# A nanobody and its variants against a response regulator domain

The starting design is a 117-residue nanobody (VHH) that sits against a largely helical patch on a response regulatory domain-containing protein from Alphaproteobacteria. All structures and binding effects here are computed, not measured.

Target sequence: MPDGQHRSVFLVEDEVMIRMMVSDMLEELGYSVAAEAGDIDEAVRLVQCTEFDIAILDVNVNGKVISPVAEAVQMRNRPFVFATGYGVQGLPEKFRDRPTLQKPFQMETLARMIETTLKGVAA

Starting binder: QLQLVESGGGLVQAGGSLRLSCTASGSADRMGWFRQGPGKEREFVASINVRRGKTYYVDSVKGRFTISRDNAKNTLYLQMNSLKSEDTAVYYCAAIGFPDNEAELHWGKGTRVTVSS

Numbering runs sequentially along each chain, not by an antibody scheme. Binder residues R30, F34, F44, Y56, I96 and L105 gather around target E15, V16, M17, I18 and M20. Beside this mostly hydrophobic patch lies an acidic strip, where target D24 pairs with binder R30, N49 and Y56, target E27 with binder K54, and target E28 with binder R52.

Each mutant makes one swap in the binder and is compared with the baseline, the best design so far.

## 1. E to K at position 102

Hypothetically, would E to K at position 102 make binding worse or better?

Result: Better, by prediction, and this mutant becomes the baseline. E102 only grazes target P104, whereas K102 rests against it, as binder A103 now does too. Closer packing on this target loop may explain the gain.

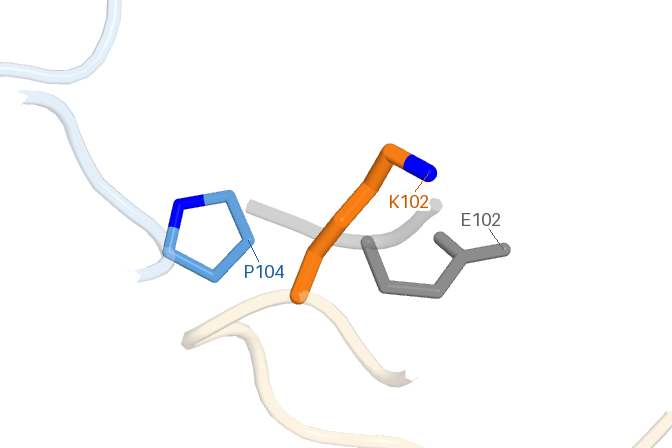
E to K at position 102 beside target P104, with the old side chain gray, the new one orange and the target blue. In every panel, a dashed line is a polar contact in that particular model; the discussion ignores those that don't recur across predictions.

## 2. L to F at position 105

What happens to binding when the binder carries L to F at position 105?

Result: Predicted binding deteriorates sharply, so L105 stays. Leucine lies against target E15 and M17, while the mutant has no reliable modelled placement. The rigid ring may be too bulky here.

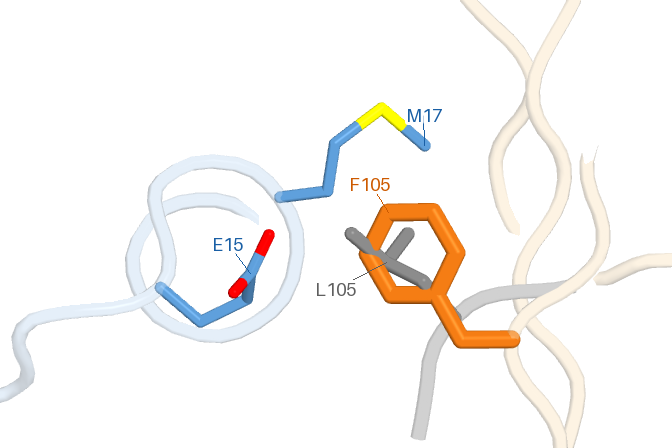
L to F at position 105, with target E15 and M17.

## 3. F to I at position 98

What does F to I at position 98 do to the interaction?

Result: Nothing notable is predicted, and F98 stays. Neither side chain touches the target consistently. Binder D100 and A103 gain backbone hydrogen bonds to target Q106 and F105, but losses elsewhere, including binder R52's salt bridge to target E28, may offset them.

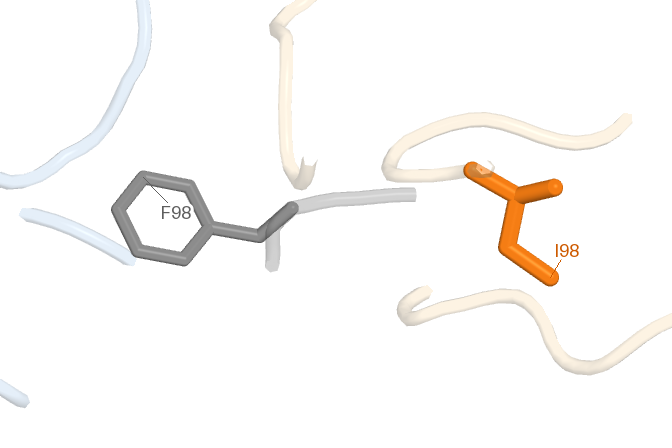
F to I at position 98, with the old binder laid onto the new pose and no target residue near enough to draw.

## 4. R to G at position 51

How would R to G at position 51 change the interaction?

Result: It is expected to change little, and R51 stays. Glycine gives up a salt bridge to target E28, and binder R52 loses its own. New backbone hydrogen bonds to target F105 and Q106 may compensate.

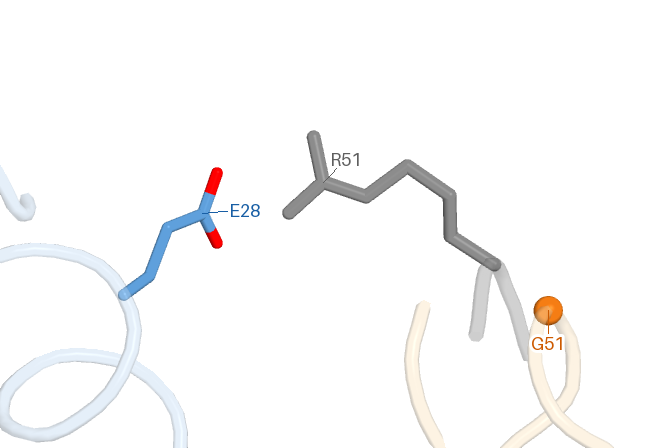
R to G at position 51, with target E28.

## 5. D to I at position 29

Were the binder to carry D to I at position 29, how would it fare?

Result: On par with the baseline, by prediction, so the swap is dropped. Isoleucine settles against target M21, which aspartate only brushes, but the added hydrophobic contact brings no clear benefit.

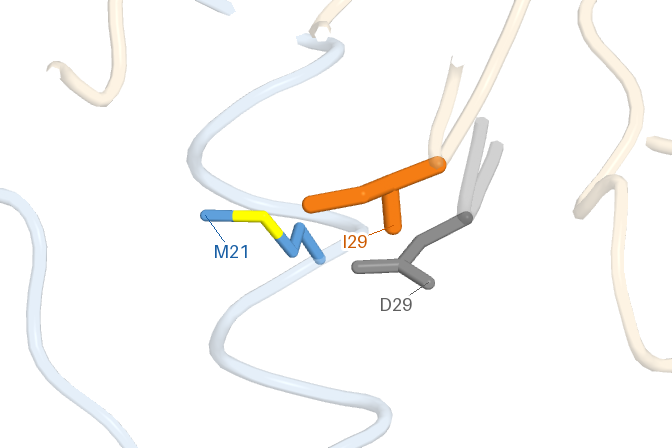
D to I at position 29, with target M21.

## 6. K to I at position 102

Does the mutant with K to I at position 102 outperform the baseline?

Result: No, predicted binding is level, and K102 stays. Isoleucine keeps the contact with target P104 and adds target M21, while binder A103 leaves P104. A positive charge therefore seems unnecessary here.

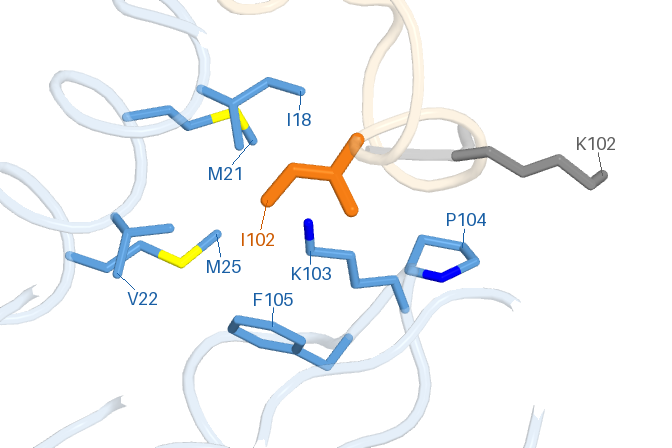
K to I at position 102, with target residues including M21 and P104.

## 7. R to F at position 30

Would R to F at position 30 make the binder worse or better?

Result: Better, as modelled, and F30 joins the baseline. Arginine touches target M17 and M20 and forms a salt bridge with D24; phenylalanine lies against M20 and M21. Flexible, sulfur-bearing methionines suit aromatic rings, which may explain the gain. Target D24 also picks up a salt bridge from binder K54 and regains a hydrogen bond from binder Y56.

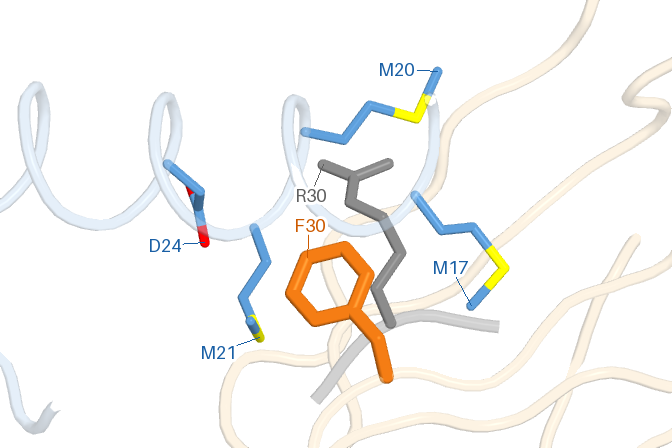
R to F at position 30, with target M17, M20, M21 and D24.

## 8. D to V at position 29

What happens to binding with D to V at position 29?

Result: Predicted binding improves, and V29 is carried forward. Valine, like aspartate, only skims target M21, so the contacts do not explain the gain. Isoleucine also removes the charge yet makes no clear difference in mutant 5, although that baseline lacks F30.

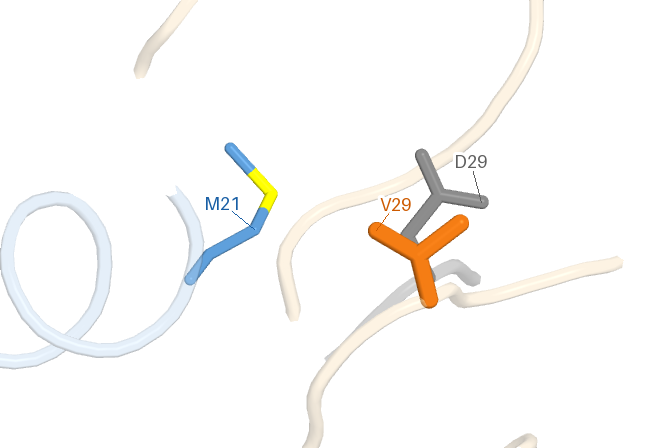
D to V at position 29, with target M21.

## 9. R to K at position 52

What does R to K at position 52 do to the interaction?

Result: The modelled interaction holds steady, and R52 stays. Both side chains are positive and, on this baseline, scarcely reach target D24 and E28, so the swap probably alters little.

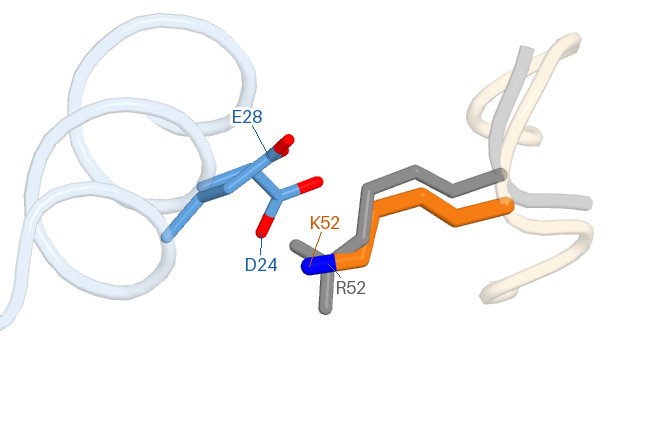
R to K at position 52, with target D24 and E28.

## 10. F to S at position 98

How would F to S at position 98 change the interaction?

Result: No real change is expected, and F98 stays. The ring now leans on target Q106, while the small, polar serine finds no lasting partner. That contact appears to contribute little.

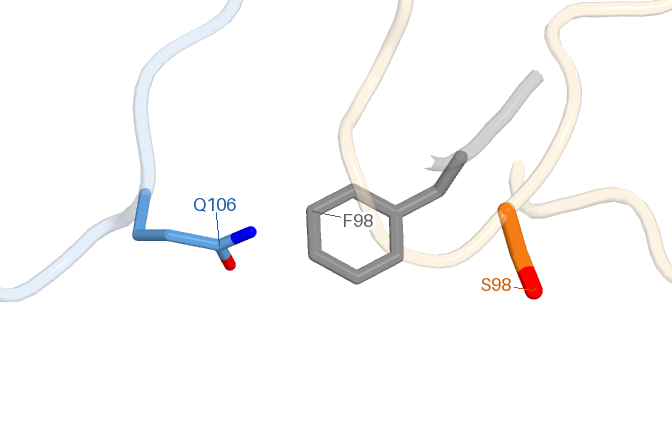
F to S at position 98, with target Q106.

## 11. F to L at position 30

Were the binder to carry F to L at position 30, how would it compare with the baseline?

Result: Far worse, by prediction, so F30 stays. In the current baseline the ring spans target M17, M20, M21 and D24, whereas leucine retains only M17. Hydrophobicity alone seems insufficient, and the broad aromatic face probably matters.

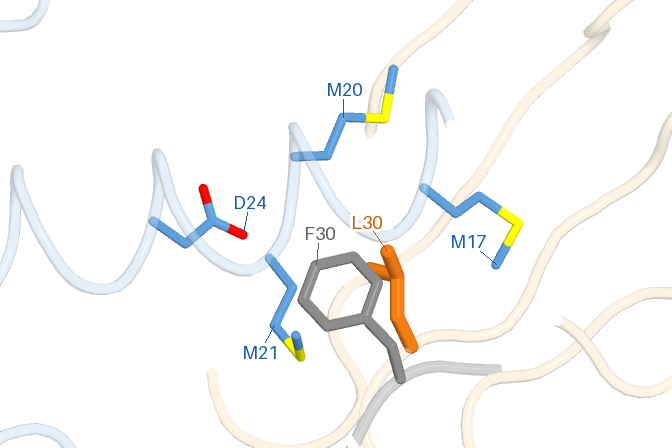
F to L at position 30, with target M17, M20, M21 and D24.

## 12. K to I at position 102

With binder V29 and F30 in place, does K to I at position 102 outperform the baseline?

Result: No, computed binding is again on par, and K102 stays. Lysine now only grazes target P104. Isoleucine nestles against target M21, K103, P104 and F105, and binder V29 closes on M21, yet the wider contact yields no advantage.

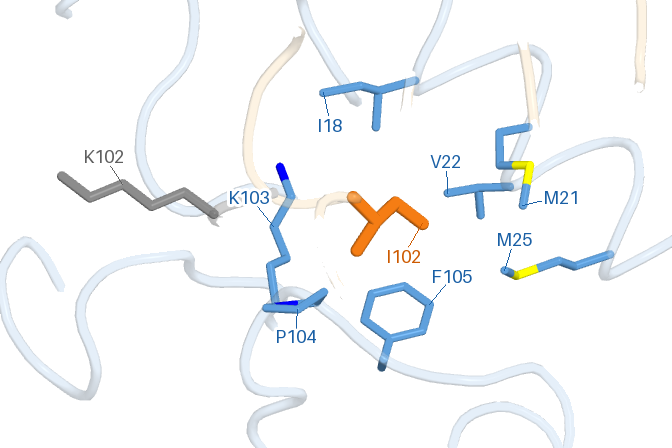
K to I at position 102, with the old binder laid onto the new pose near target M21, K103, P104 and F105.

## 13. K to R at position 54

Hypothetically, would K to R at position 54 make binding worse or better?

Result: Neither, as modelled, and K54 stays. Both residues form salt bridges with target D24 and E27, suggesting that either positive group serves.

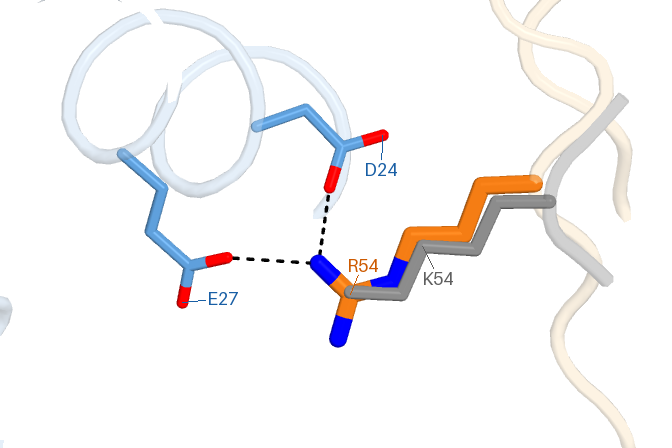
K to R at position 54, with target D24 and E27.

## 14. A to I at position 103

What happens to binding when the binder carries A to I at position 103?

Result: Predicted binding deteriorates, so A103 stays. Alanine sits against target K103, while isoleucine meets target M21 and P104 instead. Its branched bulk may disturb the fit along the target loop.

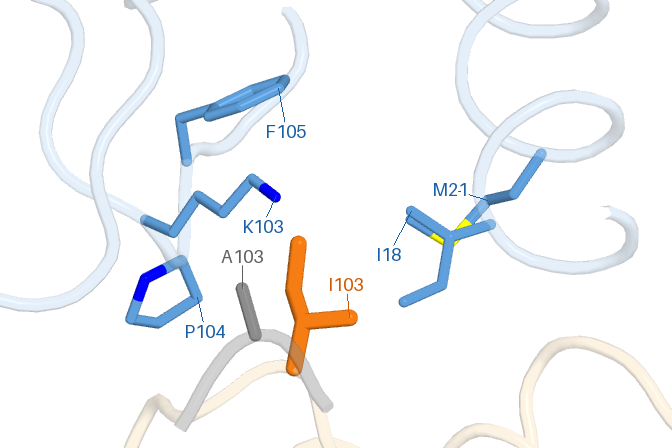
A to I at position 103, with target residues including M21, K103 and P104.

## 15. N to D at position 49

What does N to D at position 49 do to the interaction?

Result: It greatly loosens the predicted interaction, so N49 stays. Asparagine hydrogen-bonds to target D24. Aspartate has nearly the same shape but puts a negative charge beside that acid, probably turning attraction into repulsion.

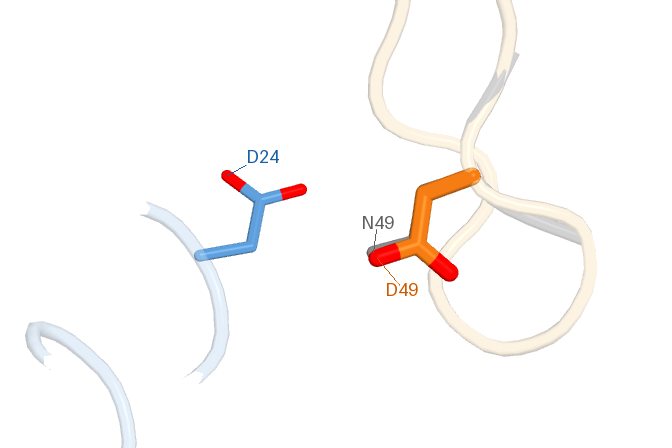
N to D at position 49, with target D24.

## 16. G to I at position 32

How would G to I at position 32 change the interaction?

Result: Its computed strength stays about level, and G32 remains. Glycine hardly meets target M17, while isoleucine presses on M17 and M20. The pose shifts, with binder F44 moving from target M20 to M17 and binder S47 doing the reverse. The added bulk seems to redistribute the packing without improving it.

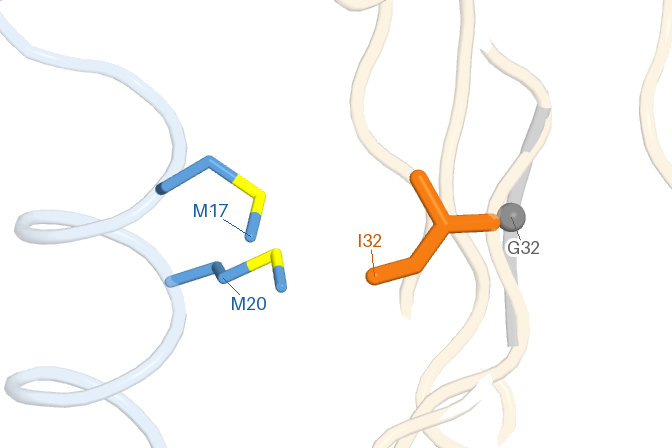
G to I at position 32, with the old binder laid onto the new pose near target M17 and M20.

## 17. I to A at position 96

Were the binder to carry I to A at position 96, how would it fare?

Result: It is expected to match the baseline, and I96 stays. Isoleucine covers target M17, I18 and M21, while alanine keeps only M21. Binder V29 gains contact with that methionine, which may partly compensate.

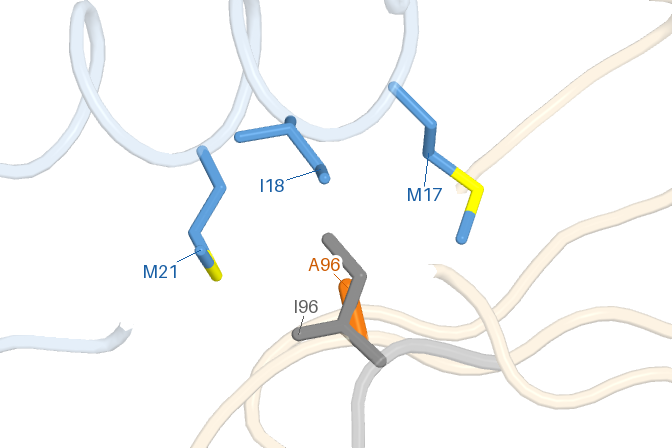
I to A at position 96, with target M17, I18 and M21.

## What does this target want from a binder?

The best design combines E to K at position 102, R to F at position 30 and D to V at position 29. Its predicted binding is far better than the start's, and its interface is modelled with moderate confidence.

Final binder: QLQLVESGGGLVQAGGSLRLSCTASGSAVFMGWFRQGPGKEREFVASINVRRGKTYYVDSVKGRFTISRDNAKNTLYLQMNSLKSEDTAVYYCAAIGFPDNKAELHWGKGTRVTVSS

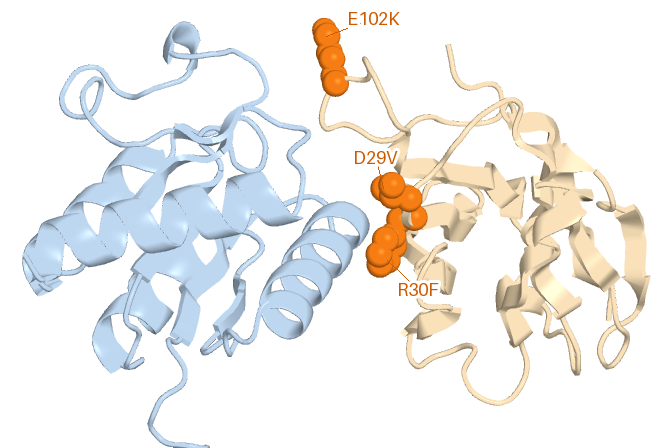
The final complex, with the target pale blue, the binder pale orange and the side chains that differ from the start as orange spheres.

The predictions favor an aromatic ring at binder position 30, spread over target M17, M20 and M21. Binder F34, F44, Y56 and L105 extend the hydrophobic cover, though the first three are untested. Along the target's acidic strip, the preference is for a neutral hydrogen-bond donor at binder position 49, with either lysine or arginine at 54. Valine is favored over aspartate at binder position 29, for unclear reasons, and lysine over glutamate at 102, where isoleucine does as well.

In the binder, the predictions argue against an acid at 49, leucine at 30, and the bulkier isoleucine at 103 or phenylalanine at 105. Positions 32, 51, 52, 96 and 98 tolerate the swaps tried, and extra contacts alone are no reliable guide to better predicted binding.